# Mutations in a minibinder designed against a bacterial Crp/Fnr family transcriptional regulator

Target sequence: MIDFKKIPIFGTLNTSDMEEVKPYLIPANFKKKEAIFSEGDSSDWLYVVIKGKVKITKLSQSGREIILEIISPMDFFGGVAVMRGFPYPANAVAMDDAELLKISRSNLMRILDRFPNLMYCMAMNIGDRIKGSHEALKNIAIEKVESRIASMLIKLADKAGSEPLGDGSVTIDMKLTKQDIAEMVGTTVETSIRTMSKFKKLGIVSEKGGKIAIKDINKLKALCG

Starting binder sequence: GDDDDYWSFDDDDRYENYDSDFDAYFAALDYLTELARDEMPPEQYREYLRFVNSLLEDFHHHDHDSDSLKEVVLDAMFIIATYFGI

Predicted complex (target, then binder):
């Protein structure tokens, strides 16, 4: 019996949610050395490896096979091309007798709409593969952004801060655009807006006339680590 | 009016009533953006940011529907995966 909770893309689904997803998952079995798809093929399916291993390959200009990646059980492949509808960018070949599950693009989009947390799980899986690790990662990126924004605000207050007002607040004596903050900390404008709104709700910052005021420097310093 | 890019909390209400779908999509986008910052060369990361910020501007101009944000996340995944050959 397949333990769907061990498949990282489905790891946030409870038993009831997983029963909604299972009908979209179609068994697909391949013999050793059998091609699953070839570079340039229409990207119709995301695949999950249940048993066996799959190699992702390209041919060099000399015709030599280059192995880009080996996909182990519980990992998926082909999904990024499928989600955007671009042709598969590489070959996928079974290294041994492989038992896979496959899901079509339309059904993948349905489950992502139904269970949006799967999107985060897919993002984390991509990150683990780039870093050469399959270890689950927590919400480290959000904390890093908060720390960077907090550090940026403290530095600006040091360089261009007003004298503290009667309530202890310090105004950064410059107008900052939303793009300025995003560029200074290396994130998106949307992330900057959401983070600053969180700081406002926590009583850490305020704004008037395009200038940011730090209301609680100690809380802001605590966010820097 | 003015370019109105200066910081203002008057825009906060466009995010106040996001449901859990938006939270999950934003969390994914935040993760991907940090991944890109950590793993891509600085010049490539700046191109990623310009592209993603352009998509987010379109998202804002189309009344913040969850399908539009989902598409931004998918495009971010595609850029990163393509650069790293996944």
């Amino acid at each position: 019996m397949i333990d769907f909770k061990k498949i990282p893309i489905f790891g946030t689904l409870n038993t009831s949610d997983m029963e909604e997803v299972k009908p979209y998952l179609i068994p697909a079995n391949f013999k050793k050395k059998e091609a699953i798809f070839s570079e340039g093929d229409s990207s119709d399916w995301l695949y999950v490896v249940i048993k066996g291993k799959v190699k992702i390959t390209k041919l060099s200009q000399s015709g030599r096979e280059i192995i880009l990646e080996i996909i182990s059980p519980m990992d998926f492949f082909g999904g990024v091309a499928v989600m955007r509808g671009f042709p598969y960018p590489a070959n996928a070949v079974a290294m041994d007798d492989a038992e896979l599950l496959k899901i079509s693009r339309s059904n993948l989009m349905r489950i992502l709409d139904r269970f949006p947390n799967l999107m985060y799980c897919m993002a984390m899986n991509i990150g683990d593969r780039i870093k050469g690790s399959h270890e689950a990662l927590k919400n480290i990126a959000i904390e890093k952004v908060e720390s960077r924004i907090a550090s940026m605000l403290i530095k600006l207050a040091d360089k261009a801060g007003s004298e503290p007002l009667g309530d202890g607040s310090v105004t950064i004596d410059m107008k900052l655009t939303k793009q300025d903050i995003a560029e200074m900390v290396g994130t998106t404008v949307e992330t900057s807006i959401r983070t600053m709104s969180k700081f406002k709700k926590l009583g850490i910052v305020s704004e008037k006339g395009g200038k940011i005021a730090i209301k609680d420097i100690n809380k802001l310093k605590a966010l820097c680590g | 009016g003015d370019d109105d890019d200066y910081w203002s909390f008057d825009d906060d209400d466009r995010y106040e009533n996001y449901d859990s779908d938006f939270d999950a999509y934003f969390a994914a986008l935040d993760y991907l953006t940090e991944l890109a910052r950590d793993e891509m060369p600085p010049e490539q990361y700046r191109e990623y940011l310009r592209f993603v910020n352009s998509l987010l501007e379109d998202f804002h101009h189309h009344d913040h529907d969850s399908d539009s944000l989902k598409e931004v996340v998918l495009d971010a995944m595609f850029i990163i995966a393509t650069y790293f050959g996944i």

Binder helices 2 and 4 lay against a largely hydrophobic target surface that included Val80, Met83 and the helical stretch from Pro116 to Ile130, bordered by Arg84 and Asp113. The binder's N-terminal region and helices 2 and 3 also reached target residues between Lys175 and Ile212. All structures were modeled, and every binding effect reported here is a prediction rather than a measurement.

## 1. Arg37Phe, Asn53Asp, Phe78Glu

Binder Arg37 sat near the like-charged target Arg148, Asn53 hydrogen-bonded to the backbone of target Val189, and Phe78 rested on target Val80, Arg84 and Phe86. Computed binding was essentially unchanged, and the starting design remained the running best. Phe37 and Asp53 made no stable contacts, while Glu78 traded target Val80 for a salt bridge with target Arg84. Gains and losses may have canceled.

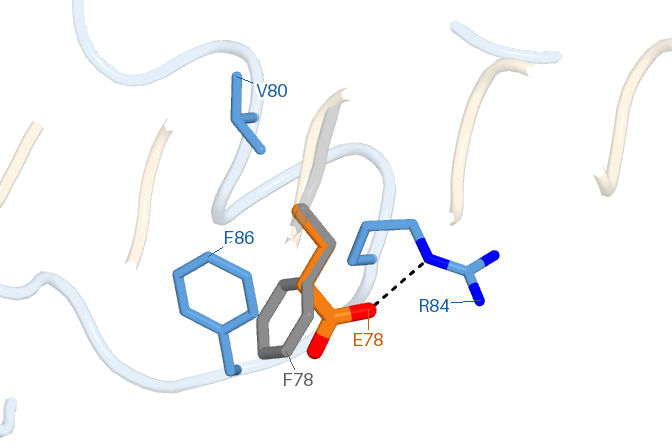
Phe78Glu beside target Val80, Arg84 and Phe86, with the old side chain gray, the new one orange and target residues blue. Here and below, any dashes link polar atoms that lie close in one sampled model; only those that persist from model to model count as bonds in the text.

## 2. Phe9Met, Tyr31Ala

Phe9, in binder helix 1, touched target Met196, Lys200 and residues 205–207, while Tyr31, in helix 2, spanned target Tyr120, Ala123, Met124 and Gly127. The mutant scored below the running best. The pose shifted, Met9 lost its contacts and Ala31 reached only target Tyr120. Losing either aromatic ring could have been responsible.

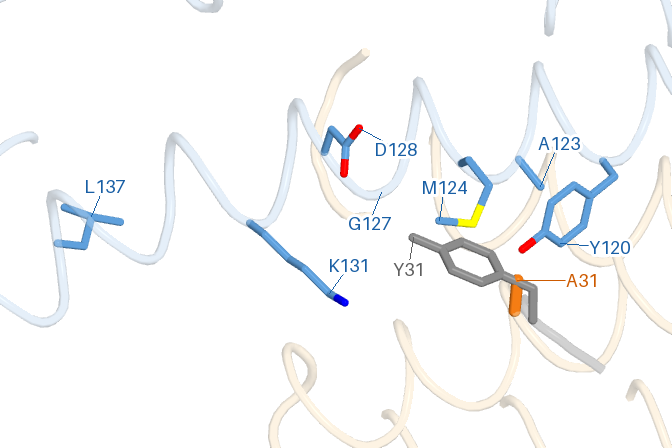
Tyr31Ala near target Tyr120, Ala123, Met124 and Gly127.

## 3. Phe9His, Tyr31Ser, Glu71Asp

The same two binder aromatics were replaced, along with Glu71 in helix 4, which formed a salt bridge with target Arg84. Computed binding went down. His9 had no stable partner, Ser31 only grazed the target helix, and Asp71 hardly reached target Arg84, probably because it was one carbon shorter.

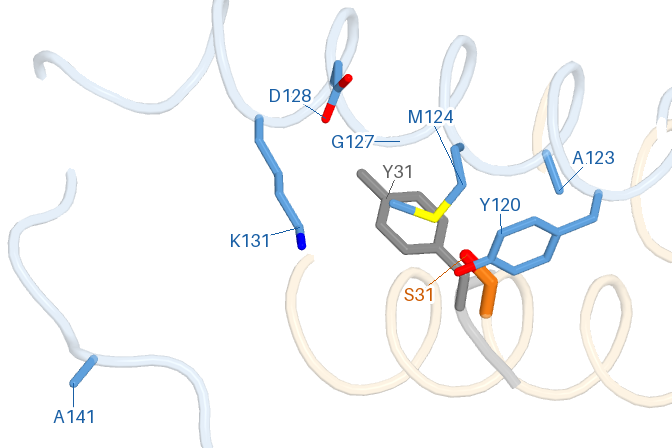
Tyr31Ser near target Tyr120, Ala123 and Met124.

## 4. Phe78Ala, Ala81Thr

In binder helix 4, Phe78 covered target Val80, Arg84 and Phe86, and Ala81 touched target Val80. This mutant scored above the starting design and became the running best. Ala78 made only glancing contacts, whereas Thr81 reached both target Val80 and Ile126. Removing bulk at one position and adding it a turn later may have improved the helix's fit.

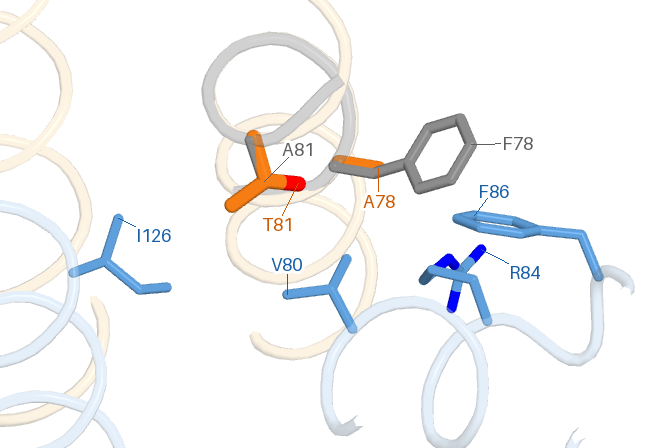
Phe78Ala and Ala81Thr with target Val80, Arg84, Phe86 and Ile126.

## 5. Ala24Ile, Tyr31Phe

Binder Ala24, in helix 2, met target Pro116 and Asn117, and Tyr31 lay along target residues 120–127. Computed binding held steady, and neither mutation was kept. Ile24 had the same partners as alanine. Phe31 lost target Tyr120 but retained Ala123, Met124 and Gly127, suggesting that the ring mattered more than the hydroxyl.

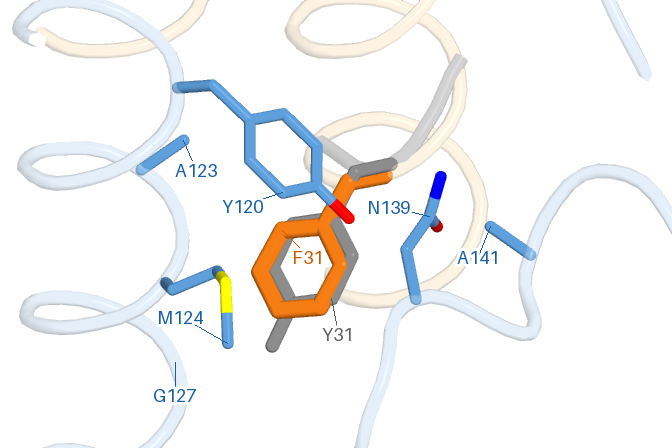
Tyr31Phe beside target Tyr120, Ala123, Met124 and Gly127.

## 6. Leu32Phe, Leu35Gly, Asp75Asn

Binder Leu32 contacted target Ala123, Leu35 contacted target Gly127 and Lys131, and Asp75 paired with target Arg84. The mutant scored far below the running best. It could not be placed reliably on the target. Crowding by phenylalanine, helix destabilization by glycine and loss of the salt bridge were all plausible causes.

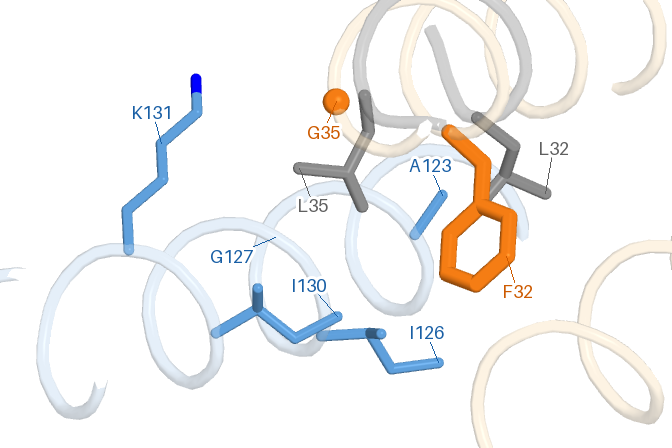
Leu32Phe and Leu35Gly laid onto the earlier pose, near target Ala123, Gly127 and Lys131.

## 7. Asp21Ala, Tyr25Phe, Leu74Ile

Binder Asp21 and Tyr25, early in helix 2, touched target Pro116, with Tyr25 also on target Met119. Binder Leu74 sat against target Met83, Arg84 and Met119. Computed binding went up, and all three mutations were carried forward. Each position kept its partners, but the pose shifted and binder Tyr18 gained contacts with target Asn117 and Tyr120. Removing polar groups beside a nonpolar surface may have helped, though no mutation was tested alone.

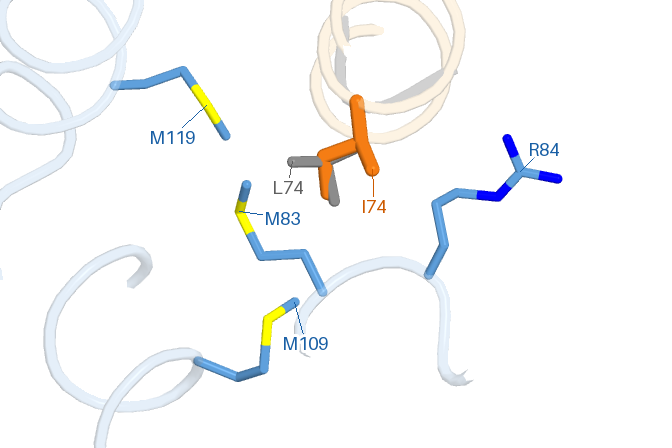
Leu74Ile among target Met83, Arg84, Met109 and Met119.

## 8. Ala28Tyr, Gly85Pro

Binder Ala28, in helix 2, rested on target Met119 and Tyr120, while Gly85, in the C-terminal loop, brushed target Ile56 and Leu68. Computed binding went down sharply. No trustworthy pose emerged. Tyrosine may have been too large for the gap between helices, or proline may have restricted the loop.

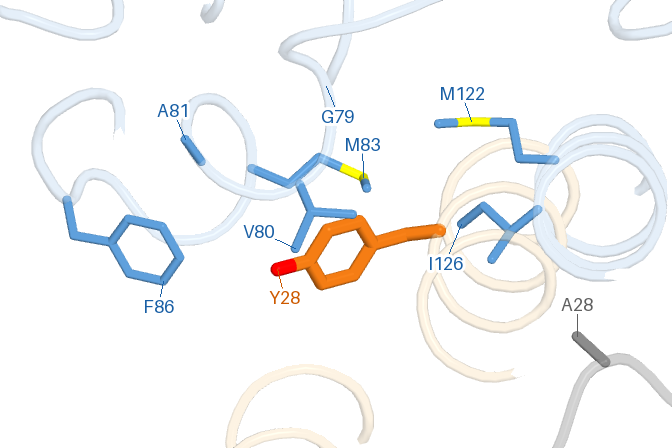
Ala28Tyr laid onto the earlier pose, with target Val80, Met83, Met122 and Ile126.

## 9. Phe9Ile, Ile74Pro

Binder Phe9 no longer had a stable target contact, whereas Ile74 touched target Met83, Arg84 and Met119. The pair scored far below the running best. The binder's placement became uncertain. Proline, which cannot donate a backbone hydrogen bond, probably disturbed helix 4.

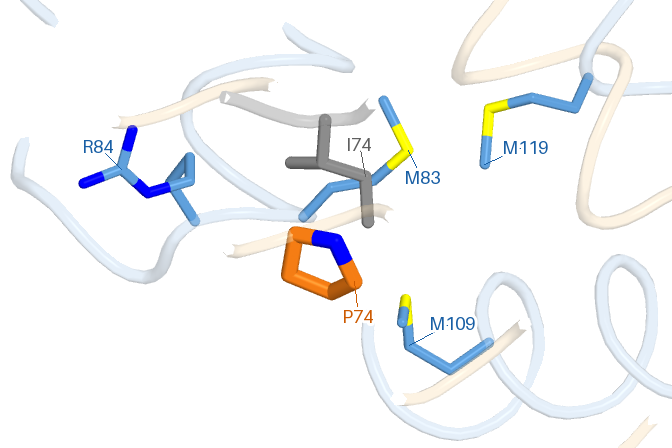
Ile74Pro laid onto the earlier pose, near target Met83, Arg84 and Met119.

## 10. Trp7Glu, Ala27Lys, Val73Thr

Binder Trp7 lay in a loop without stable target contacts, Ala27 touched target Tyr120, and Val73 touched target Met119. The mutant scored about level with the running best and was not retained. Lys27 and Thr73 kept those partners and Glu7 gained none, so these positions appeared to tolerate polar side chains.

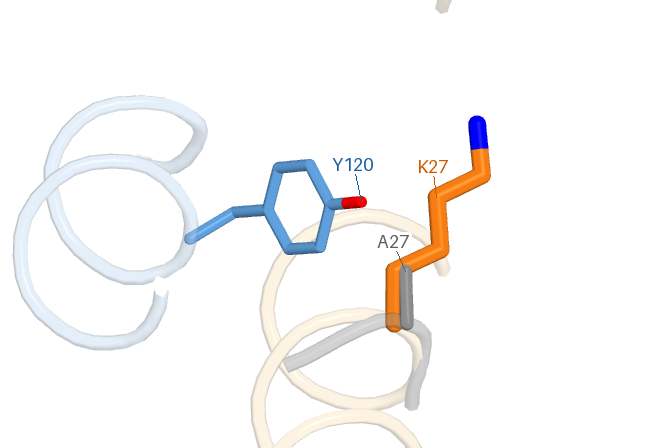
Ala27Lys beside target Tyr120.

## 11. Tyr31Val, Phe84Met, Ile86Lys

Binder Tyr31 covered target Ala123, Met124 and Gly127. Binder Phe84 and the terminal Ile86 both met target Ile130, and Ile86 also met target Glu69. A large drop in computed binding followed. In a shifted pose, Val31 touched target Tyr120 but missed Gly127, Met84 kept target Ile130, and Lys86 had no stable contact. Reduced hydrophobic coverage at 31 and 86 was a likely cause.

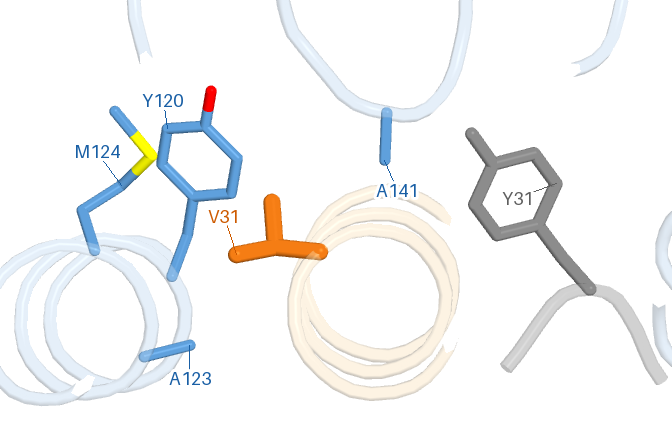
Tyr31Val near target Tyr120, Ala123 and Met124.

## 12. Tyr18Asp, Asp38Glu, Lys70Arg

Binder Tyr18, in a loop, contacted target Asn117 and Tyr120, and Asp38, in helix 2, had no stable partner. Binder Lys70, in helix 4, paired with target Asp113 and touched target Met119. Computed binding stayed about the same, leaving the running best in place. The pose shifted, Glu38 formed salt bridges with target Lys131 and Lys144, and Arg70 added target Met109. Asp18 lost both contacts, possibly offsetting those gains.

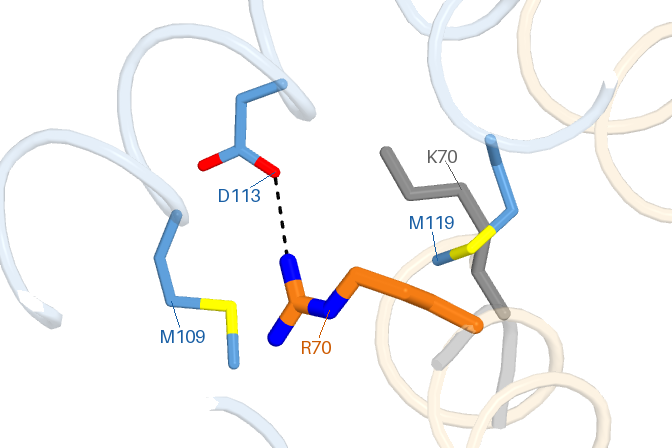
Lys70Arg with target Met109, Asp113 and Met119.

## 13. Ala27Phe, Ile86Asn

Binder Ala27 touched target Tyr120, and Ile86 lay against target Glu69 and Ile130. This mutant scored far below the running best. The pose moved, and although Phe27 added target Ile142, Asn86 only skimmed target Ile56 and Glu69. As in mutant 11, a polar residue at 86 lost target Ile130, suggesting that this position needed a hydrophobic side chain.

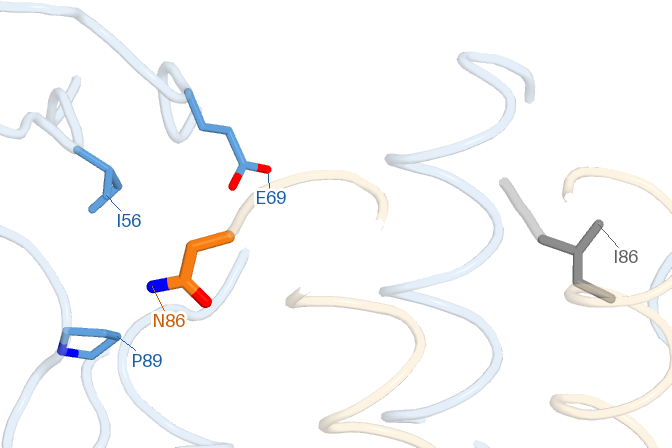
Ile86Asn near target Ile56, Glu69 and Pro89.

## 14. Tyr6Met, Leu35Phe, Lys70Phe

Binder Tyr6 had no stable contact, Leu35 touched target Gly127, and Lys70 met target Asp113 and Met119. Computed binding went down. Met6 remained unengaged, Phe35 added target Ile130 and Lys131, and Phe70 lay on target Met109, Leu112 and Met119. The extra packing apparently did not make up for the lost salt bridge with target Asp113.

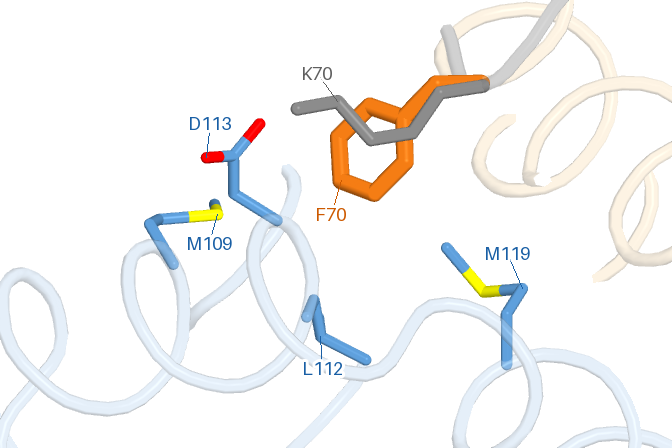
Lys70Phe among target Met109, Leu112, Asp113 and Met119.

## 15. Ala28Val, Lys70Arg, Met77His

Binder Ala28 touched target Met119 and Tyr120, and Lys70 paired with target Asp113. Binder Met77, in helix 4, reached target Val80, Met119, Met122, Ala123 and Ile126. Computed binding fell steeply. No pose was dependable. Since Arg70 was tolerated in mutant 12, the likelier causes were a polar histidine in a hydrophobic pocket or a branched valine in a tight space.

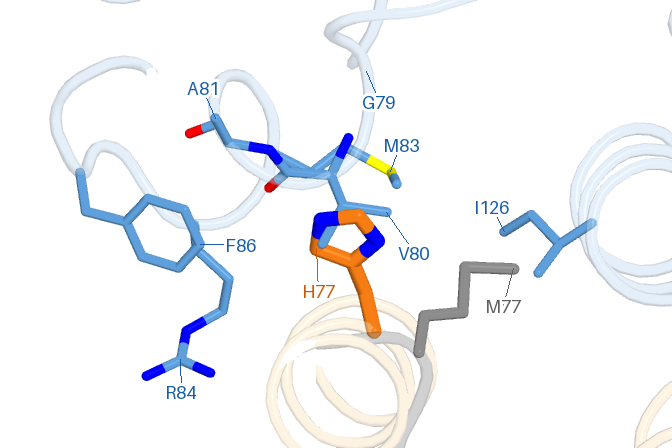
Met77His laid onto the earlier pose, near target Val80, Met83 and Ile126.

## 16. Asp38Glu, Asp67Ser, Lys70Arg

Binder Asp38 had no stable partner, Asp67 sat near the like-charged target Asp113, and Lys70 formed a salt bridge with that same residue. The mutant scored above the running best and replaced it. In a shifted pose, Glu38 grazed target Lys131, Ser67 made no stable contact, and Arg70 kept the bridge while touching target Met109 and Met119. Mutant 12 shared two of these mutations, so relieving repulsion at 67, retaining binder Tyr18, or both probably made the difference.

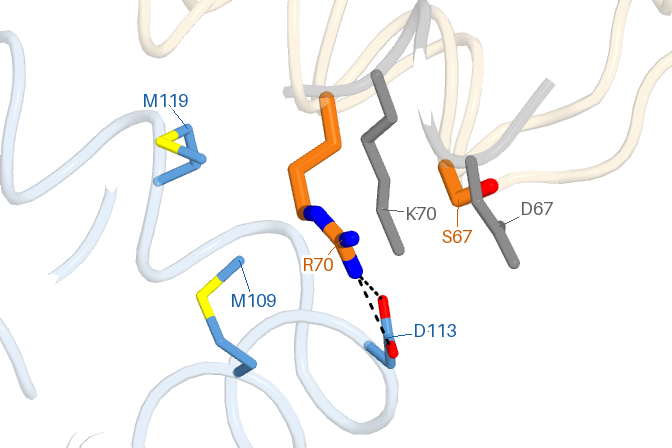
Lys70Arg and Asp67Ser near target Met109, Asp113 and Met119.

## 17. Glu71Gln, Ile74Pro, Phe84Met

Binder Glu71 brushed target Met109, Ile74 contacted target Met83, Arg84 and Met119, and Phe84 rested on target Ile130. Computed binding went down. Gln71 hydrogen-bonded to the backbone of target Met83 and Met84 kept its partner, but Pro74 retained only target Met83, and binder Met77 lost target Met119. Proline again appeared to disrupt the packing of helix 4.

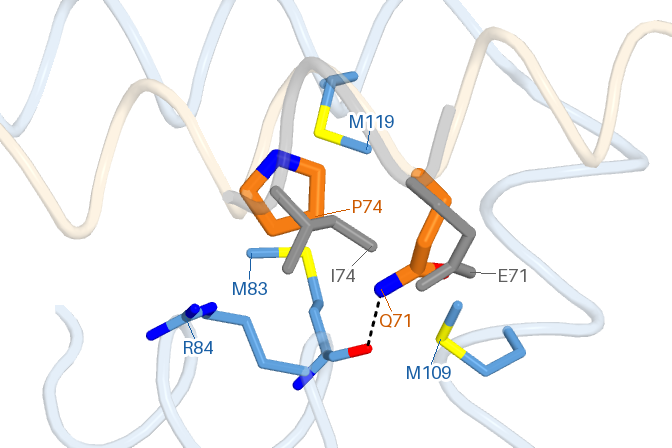
Ile74Pro and Glu71Gln beside target Met83, Arg84, Met109 and Met119.

## Final design and target preferences

Mutant 16 was the best overall, scoring far above the starting design in computed binding, with a confidently predicted interface. It carried Asp21Ala, Tyr25Phe, Asp38Glu, Asp67Ser, Lys70Arg, Leu74Ile, Phe78Ala and Ala81Thr.

Final binder sequence: GDDDDYWSFDDDDRYENYDSAFDAFFAALDYLTELAREEMPPEQYREYLRFVNSLLEDFHHHDHDSSSLREVVIDAMAIITTYFGI

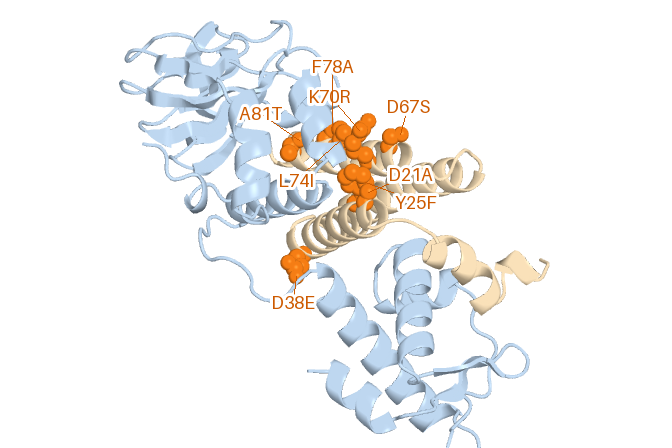
The final complex, with the target pale blue, the binder pale orange and side chains that differ from the start as orange spheres.

Because mutations were made in groups, the preferences at individual positions were inferred. The predictions favored an interface carried by binder helices 2 and 4, without the initial contacts to target residues 175–212. On helix 2, they favored nonpolar residues at 21 and 25 against target Pro116, a small residue at 28, an aromatic ring at 31 over target Ala123 to Gly127, and leucines at 32 and 35. On helix 4, they favored isoleucine at 74 and methionine at 77 around target Met119, and alanine at 78 combined with threonine at 81. Hydrophobic residues at binder 84 and 86 covered target Ile130.

At the edges, the predictions favored a positive residue at binder 70 and a neutral one at 67 near target Asp113, with binder Asp75 paired to target Arg84. They argued against proline at binder 74, larger residues at 28, small residues at 31, polar residues at 77 or 86, and giving up the salt bridge at 70 for extra hydrophobic contact.